Designing an antibody against a bacterial SDR family oxidoreductase

How can an antibody cover a surface of greasy side chains while also satisfying the carboxylates and backbone groups among them? That is the problem posed by this site on a bacterial SDR family NAD(P)-dependent oxidoreductase. All structures and effects here are computed predictions of the interface, and none is measured.

The target sequence, possibly a single domain: MALFSGITALITSGTSGIGRVTAVTFAREGGNVVISGRRQAEGEKVVAEILAAGREHGIKARFVQGDITNEASVQAAVQAAVNISGTLDFAFNNAGIELAGVSLAE

The starting antibody Fv: VH: EVQLQQSGAELVKPGASVKLSCTASGFTFEIFNIHWVKQRPEQGLEWIGRIATNSGTTKYDPKFQGKATITADTSSNAAYLQLSSLTSEDTAVYFCARSMVFIDYWGQGTLVTVSS VL: DIVLTQSPASLAVSLGQRATISCRASESVTNKYSTFLHWYQQKPGQPPKLLIYRVSNLASGIPTRFSGSGSRTDFTLTINPVEADDVATYYCQQSVSSRSAFGGGTKLEIK

In silico complex, binder last:
Amino acid sequence: MALFSGITALITSGTSGIGRVTAVTFAREGGNVVISGRRQAEGEKVVAEILAAGREHGIKARFVQGDITNEASVQAAVQAAVNISGTLDFAFNNAGIELAGVSLAE
Amino acid sequence: EVQLQQSGAELVKPGASVKLSCTASGFTFEIFNIHWVKQRPEQGLEWIGRIATNSGTTKYDPKFQGKATITADTSSNAAYLQLSSLTSEDTAVYFCARSMVFIDYWGQGTLVTVSS
Amino acid sequence: DIVLTQSPASLAVSLGQRATISCRASESVTNKYSTFLHWYQQKPGQPPKLLIYRVSNLASGIPTRFSGSGSRTDFTLTINPVEADDVATYYCQQSVSSRSAFGGGTKLEIK
Repeated sequence: MALFSGITALITSGTSGIGRVTAVTFAREGGNVVISGRRQAEGEKVVAEILAAGREHGIKARFVQGDITNEASVQAAVQAAVNISGTLDFAFNNAGIELAGVSLAE
Repeated sequence: EVQLQQSGAELVKPGASVKLSCTASGFTFEIFNIHWVKQRPEQGLEWIGRIATNSGTTKYDPKFQGKATITADTSSNAAYLQLSSLTSEDTAVYFCARSMVFIDYWGQGTLVTVSS
Repeated sequence: DIVLTQSPASLAVSLGQRATISCRASESVTNKYSTFLHWYQQKPGQPPKLLIYRVSNLASGIPTRFSGSGSRTDFTLTINPVEADDVATYYCQQSVSSRSAFGGGTKLEIK
């Protein structure tokens, strides 16, 4: 059984660096992943990588274009994550690794 | 294989400081938080704090503000707990543990004994 | 900060019977995104082990005789049937806030 089965994560800045590694690792362990970023084409490439890593677990992944400094963009990304499984359980951002409730309150 | 290997037992005097280590292997260190948890003999678990290893950002239980300092070094895949101004109240086993969503793996614990 | 109060502090149950352990939070551990309440088992001389995450999801390798339920502030860990291997102390943990906390623990014994 996968470590993150039934868990949905939002990973802001998820198209490169540690954000991308986090997204791929989460998917490999059975989690659903939404990533956000500014560039659509880069986001779609990373979603393909995420889906491939989590294929054996049937995970779902999406890219949401947006600027994480904009509240409406953050809300749209959060809604996309909630639409996948009904919950958002984990968030990763520039400030660190936080549970969704904590990270989004900031 | 996931491992959190903690440093060996410490016997220290009141008023001193001690620095405990927790070395990770078998997973990507910088995508997990590392937590520190205190357990006095025959007592429950007390959450001390955690560090986000990618940024160095920490959070502490107010009870441990000024007592505990948590650091991490991604080049050595290690987290550290420093305890200052030790008293008999600090005699306990100290666990490190990792999390993304929840704590899913614990180190074996390090016993610290504060004795004159 | 959110305080978790477990009851009872200790519990003696006959083999094959049902054990029920309560965890009550001083504030809701459910926000609009998820519920952040987890259960751990600690046997003597061992580090804690994850049993249940997010109220009711069994961790890998945990027998189905363990179950969790509850919402907002009131949560229950149920062991049914109790077996000899279940002698341990059980802790709830909340992670909804930036500062986490454990409950005080419930020691389970076989009578």

Numbering is sequential along each chain. Antibody residues are marked VH or VL, and unmarked residues belong to the target. Each design is built from, and compared with, the best design so far.

1. What happens with leucine in place of both VH Phe32 and VL Ser34? Predicted affinity is far lower, and the pair is dropped. VH Phe32 only grazes Ile97, but VL Ser34, in CDR-L1, hydrogen-bonds to Asp89, which leucine's side chain cannot do. That loss may matter, though the new complex is too uncertain to interpret.

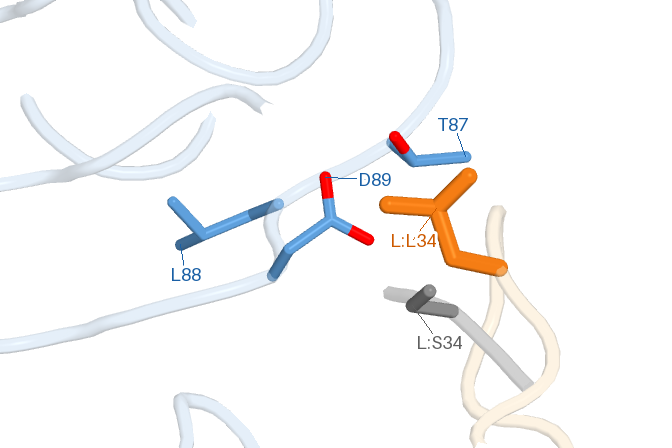
Leucine in place of VL Ser34, overlaid on the earlier pose near Thr87, Leu88 and Asp89, with the old side chain gray, the new orange and the target blue. Each close-up shows one of several predicted models, with close polar atoms joined by dashes; the text counts only contacts that most of the models share.

2. What about tryptophan in place of VH Phe102, with arginine in place of VL Ser97? The pair is computed to be strongly unfavorable. In CDR-H3, VH Phe102 rests against Leu3 and Phe4, while VL Ser97 brushes Val102. Both replacements add bulk, but no reliable structure emerges to show whether either causes crowding.

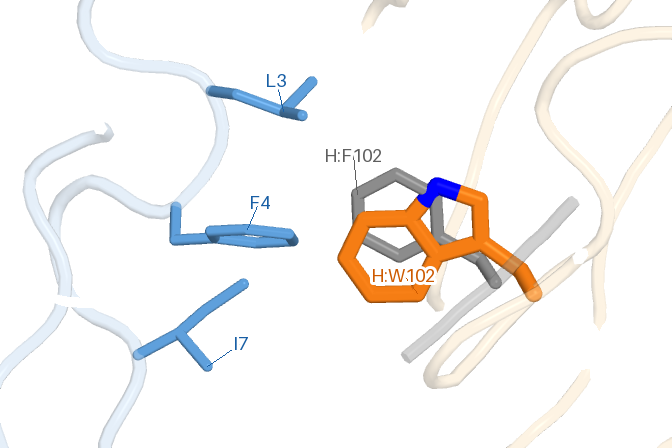
Tryptophan in place of VH Phe102, with Leu3, Phe4 and Ile7.

3. How does alanine fare in place of VL Ser95? It is predicted to be beneficial and is carried forward. This CDR-L3 position trades a faint contact with Leu99 for one with Gly101, and VL Ser98 leaves Val102. These contacts do not explain the gain.

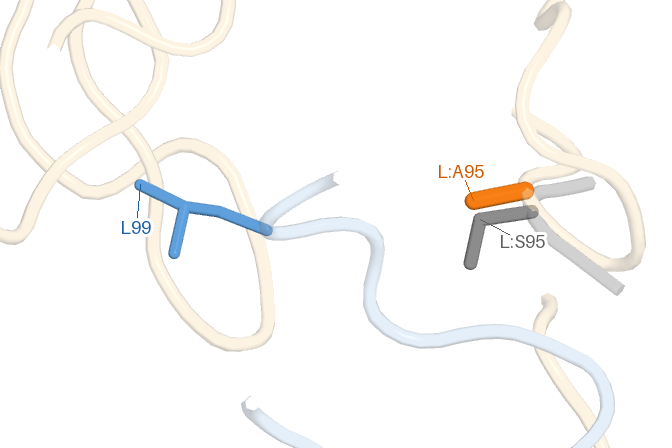
Alanine in place of VL Ser95, with Leu99.

4. What does asparagine do in place of VL Phe36? The design is much less likely to bind, by the model, and is set aside. The CDR-L1 ring lies against Asp89 and Gly101. A small amide probably cannot supply that broad surface, although the new arrangement is unresolved.

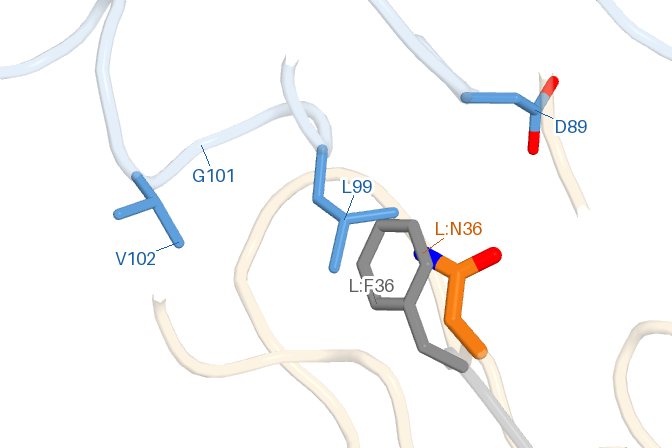
Asparagine in place of VL Phe36, with Asp89, Leu99, Gly101 and Val102.

5. What comes of tyrosine in place of VH Asn54? The substitution is predicted to be neutral and is not kept. In CDR-H2, light contacts with Phe92, Asn93, Gly96 and Ile97 give way to a ring against Ile18. Meanwhile Ile7 gains VH Phe102 as a neighbor and loses VL Arg54, so the changes may cancel.

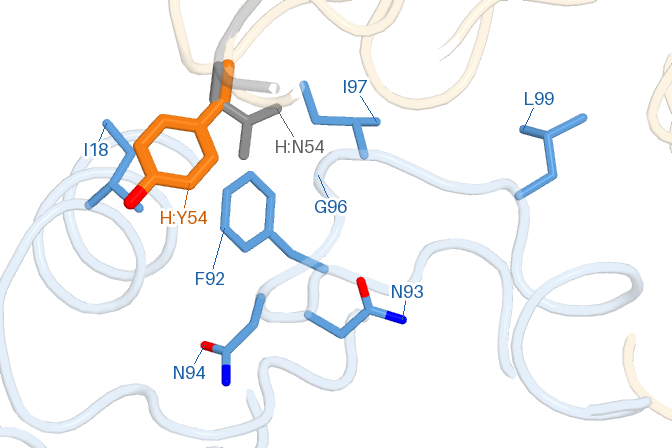
Tyrosine in place of VH Asn54, with Ile18, Phe92, Gly96 and Ile97.

6. What follows from tyrosine in place of VH Ala52 and arginine in place of VL Ser60? The design is predicted to bind more tightly, and both stay. In CDR-L2, a hydrogen bond to the Met1 backbone is exchanged for a salt bridge from VL Arg60 to Glu29. VH Tyr52 just reaches Glu98, where alanine had no lasting contact. The charge pair is a plausible contributor, but the antibody also repositions, bringing VH Phe102 against Ile7, so credit cannot be assigned.

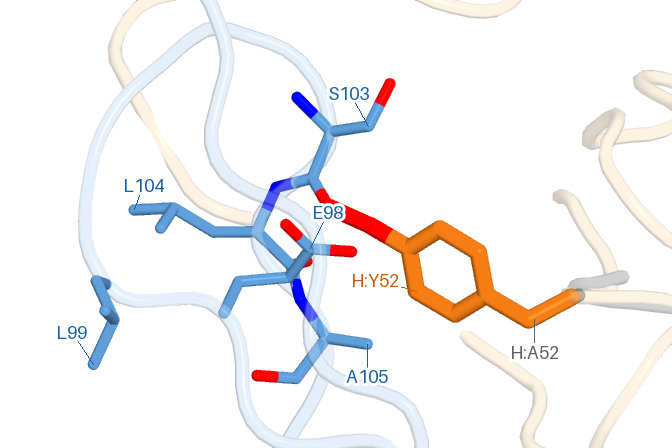
Tyrosine in place of VH Ala52, with Glu98, Leu99 and Leu104.

7. How about asparagine in place of VH Lys59 and arginine in place of VL Phe36? Together they are predicted to be highly deleterious. The VH Lys59 salt bridge to Glu106 disappears. VL Arg36 hydrogen-bonds to the Asp89 backbone, where the ring made light contact, but VL Ser34 loosens against Asp89 and VL Arg54 against Ile7. The new bond apparently cannot offset these losses.

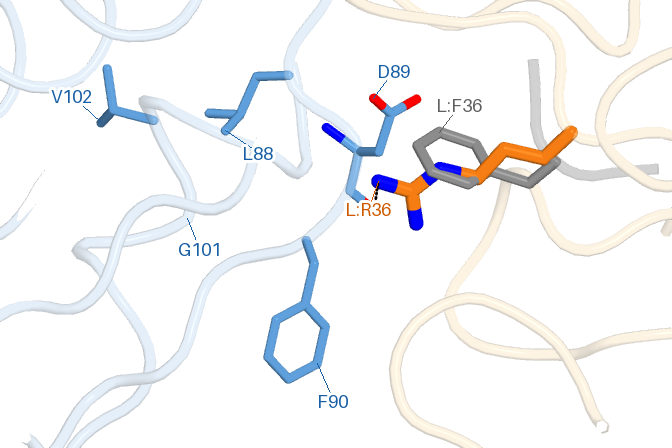
Arginine in place of VL Phe36, with Leu88, Asp89 and Phe90.

8. What is the effect of isoleucine in place of VH Thr28 and glutamine in place of VL Asn57? Predicted affinity is higher, and both join the best design so far. In CDR-H1, VH Ile28 nestles against Val21, which threonine only skims, although VH Glu30 leaves Ile18. Neither amide at VL 57 holds a contact. Better nonpolar packing on the target helix is the likelier reason, but neither substitution is tested alone.

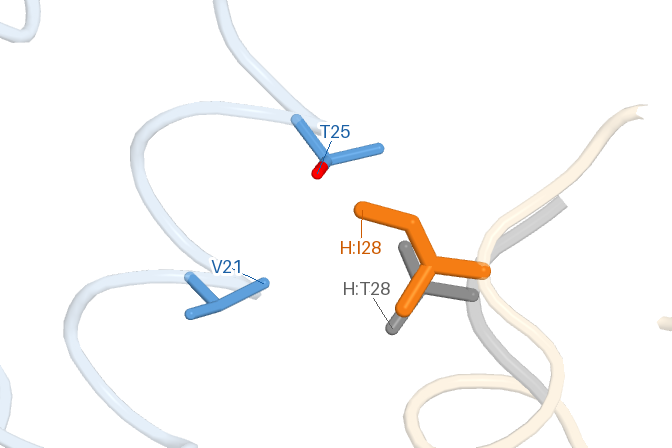
Isoleucine in place of VH Thr28, with Val21 and Thr25.

9. What if phenylalanine stands in place of VL Arg54? The design is predicted to bind far more weakly. This CDR-L2 arginine forms a salt bridge with Asp89 and hydrogen bonds to Thr87 and the Gly6 backbone. The ring still lies against Ile7 and Asp89 but supplies none of those bonds. VL Tyr33 also loses its backbone bond to Leu88, which VL Ser34 now engages. Bulk alone seems insufficient here.

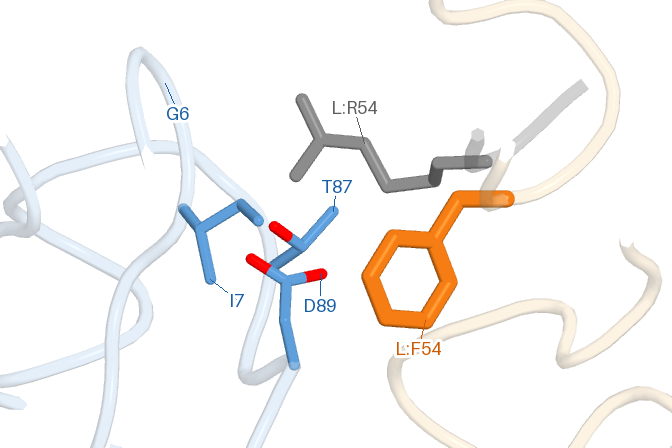
Phenylalanine in place of VL Arg54, with Gly6, Ile7, Thr87 and Asp89.

10. How do methionine in place of VL Phe36 and threonine in place of VL Ser97 perform? The combination is computed to be unfavorable. Methionine preserves the contact with Asp89, threonine newly brushes Leu99 and Val102, and VL Tyr33 gains Leu104. The contacts leave the decline unexplained, though a flexible chain may fill the space less well than a flat ring.

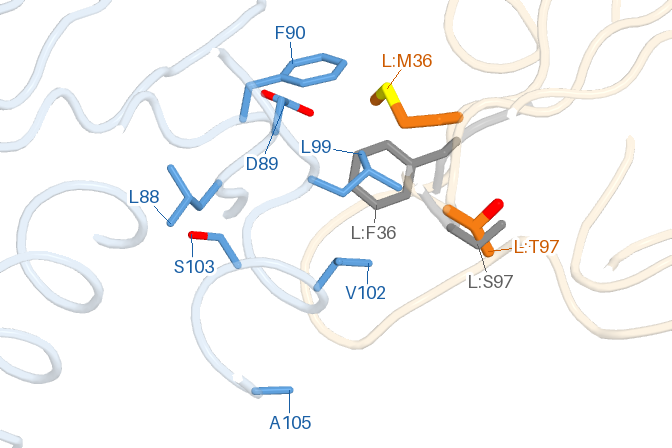
Methionine in place of VL Phe36 and threonine in place of VL Ser97, with Asp89, Leu99 and Val102.

11. What results from asparagine in place of VL Ser34 and leucine in place of VL Ala59? Predicted affinity is lower. VL Leu59 adds only a glancing contact with Leu3. VL Asn34 keeps the hydrogen bond to Asp89 but not the snug fit. Three other contacts go: VL Tyr33's backbone bond to Leu88, VL Phe36 against Asp89, and VL Arg54 against Ile7. Serine's small size may matter alongside its hydroxyl.

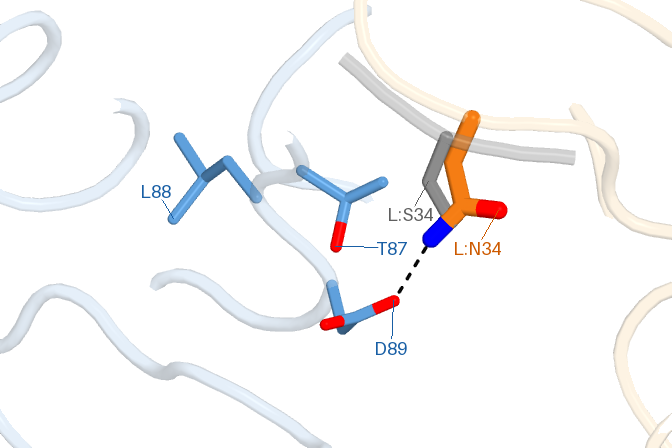
Asparagine in place of VL Ser34, with Thr87, Leu88 and Asp89.

12. What about serine in place of VH Arg98 and threonine in place of VL Arg54? Binding is far less likely, by the model, and no dependable complex is found. VH Arg98 hardly meets Leu3, whereas VL Arg54 bonds to Gly6, Thr87 and Asp89. Short, uncharged threonine probably cannot sustain that network, though the VH substitution may contribute too.

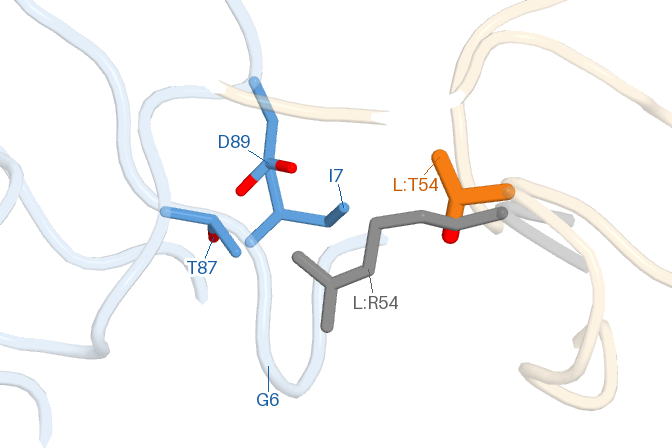
Threonine in place of VL Arg54, overlaid on the earlier pose near Gly6, Ile7, Thr87 and Asp89.

13. What happens with lysine in place of VH Arg50 and leucine in place of VH Asn54? The design is predicted to bind more weakly. VH Arg50 has no persistent contact at this stage, and lysine only approaches Glu98. Leucine keeps asparagine's contact with Ile18 and adds Gly96, but VH Tyr52 comes away from Phe92, against which it had settled. Losing that aromatic contact may outweigh the additions.

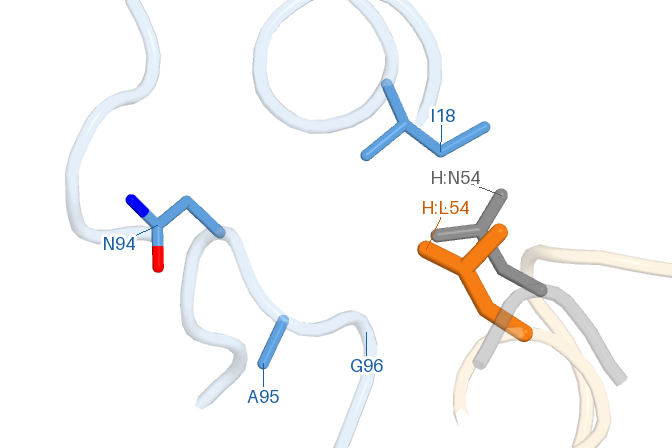
Leucine in place of VH Asn54, with Ile18, Asn94, Ala95 and Gly96.

14. How does tryptophan in place of VH Phe102 fare with isoleucine in place of VL Ser34? The pair is predicted to be severely deleterious. Tryptophan adds Leu3 to the contacts with Phe4 and Ile7, while isoleucine touches Asp89 without hydrogen-bonding to it. The antibody moves, separating VH Ile31 from Ile18, VH Met100 from Phe90 and VH Val101 from Ile7. Either the larger ring or the missing hydroxyl could be responsible.

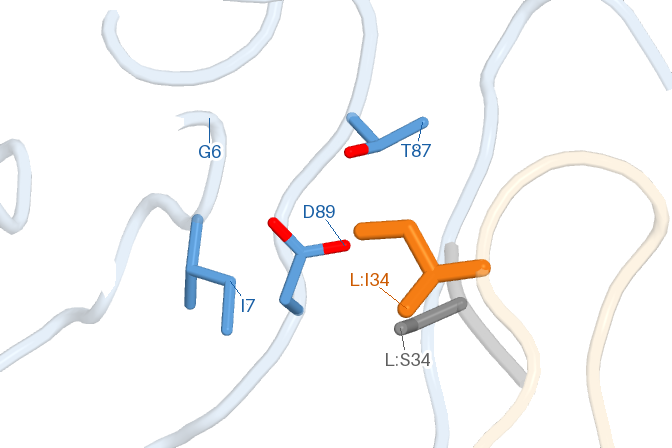
Isoleucine in place of VL Ser34, with the earlier antibody overlaid on the new pose near Gly6, Ile7, Thr87 and Asp89.

15. What do threonine in place of VH Phe102 and methionine in place of VL Asn31 bring? They are computed to be unfavorable. Threonine loses the ring's hold on Phe4 and Ile7, and methionine loses faint contacts with Gly101 and Ser103. The antibody reseats, gaining contacts with Leu3, Asn94 and Ala95 but shedding the same three nonpolar contacts as in design 14. Phenylalanine may help seat its hydrophobic neighbors.

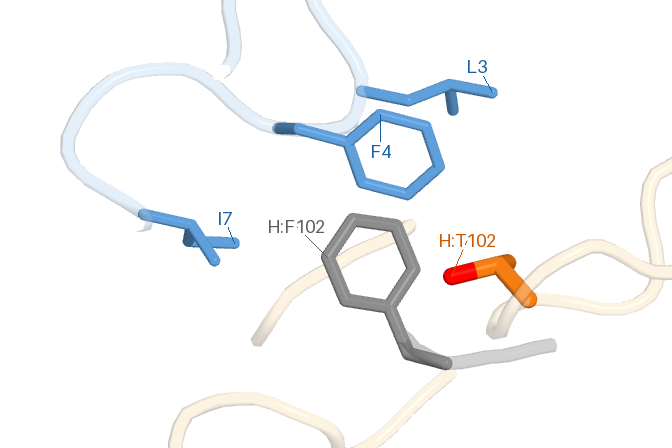
Threonine in place of VH Phe102, with Leu3, Phe4 and Ile7.

The best overall is design 8, which carries VH Ile28 and Tyr52 with VL Gln57, Arg60 and Ala95. Its predicted affinity is far higher than the starting antibody's, and the modelled interface is moderately confident.

Its sequence: VH: EVQLQQSGAELVKPGASVKLSCTASGFIFEIFNIHWVKQRPEQGLEWIGRIYTNSGTTKYDPKFQGKATITADTSSNAAYLQLSSLTSEDTAVYFCARSMVFIDYWGQGTLVTVSS VL: DIVLTQSPASLAVSLGQRATISCRASESVTNKYSTFLHWYQQKPGQPPKLLIYRVSQLARGIPTRFSGSGSRTDFTLTINPVEADDVATYYCQQAVSSRSAFGGGTKLEIK

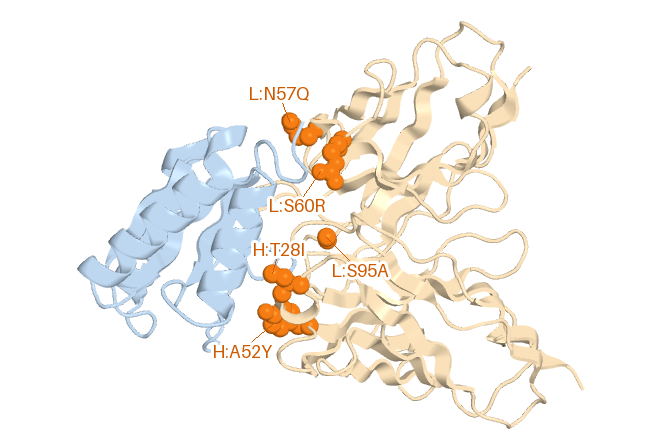
The final complex, with the target pale blue, the antibody pale orange and the substituted side chains as orange spheres.

What does this target want from a binder? The predictions favor nonpolar side chains over its hydrophobic face. VH Met100, Val101 and Phe102 together cover Phe4, Ile7, Phe26 and Phe90. VH Ile28 and Ile31 meet the helix bearing Ile18, Val21, Thr22 and Thr25, and VH Tyr52 lies against Phe92.

Around Asp89, they favor a precise arrangement: arginine at VL 54 for charge and hydrogen bonds, small hydroxyl-bearing serine at VL 34, and phenylalanine at VL 36. VL Tyr33 and Tyr53 secure the Leu88 and Ser5 backbones, and VL Arg60 pairs with Glu29.

The predictions argue against replacing VL Arg54 or Phe36 and, less directly because those substitutions always come paired, against enlarging VL Ser34 or resizing VH Phe102. They favor adding contacts at the margins, provided the central packing and polar network stay intact.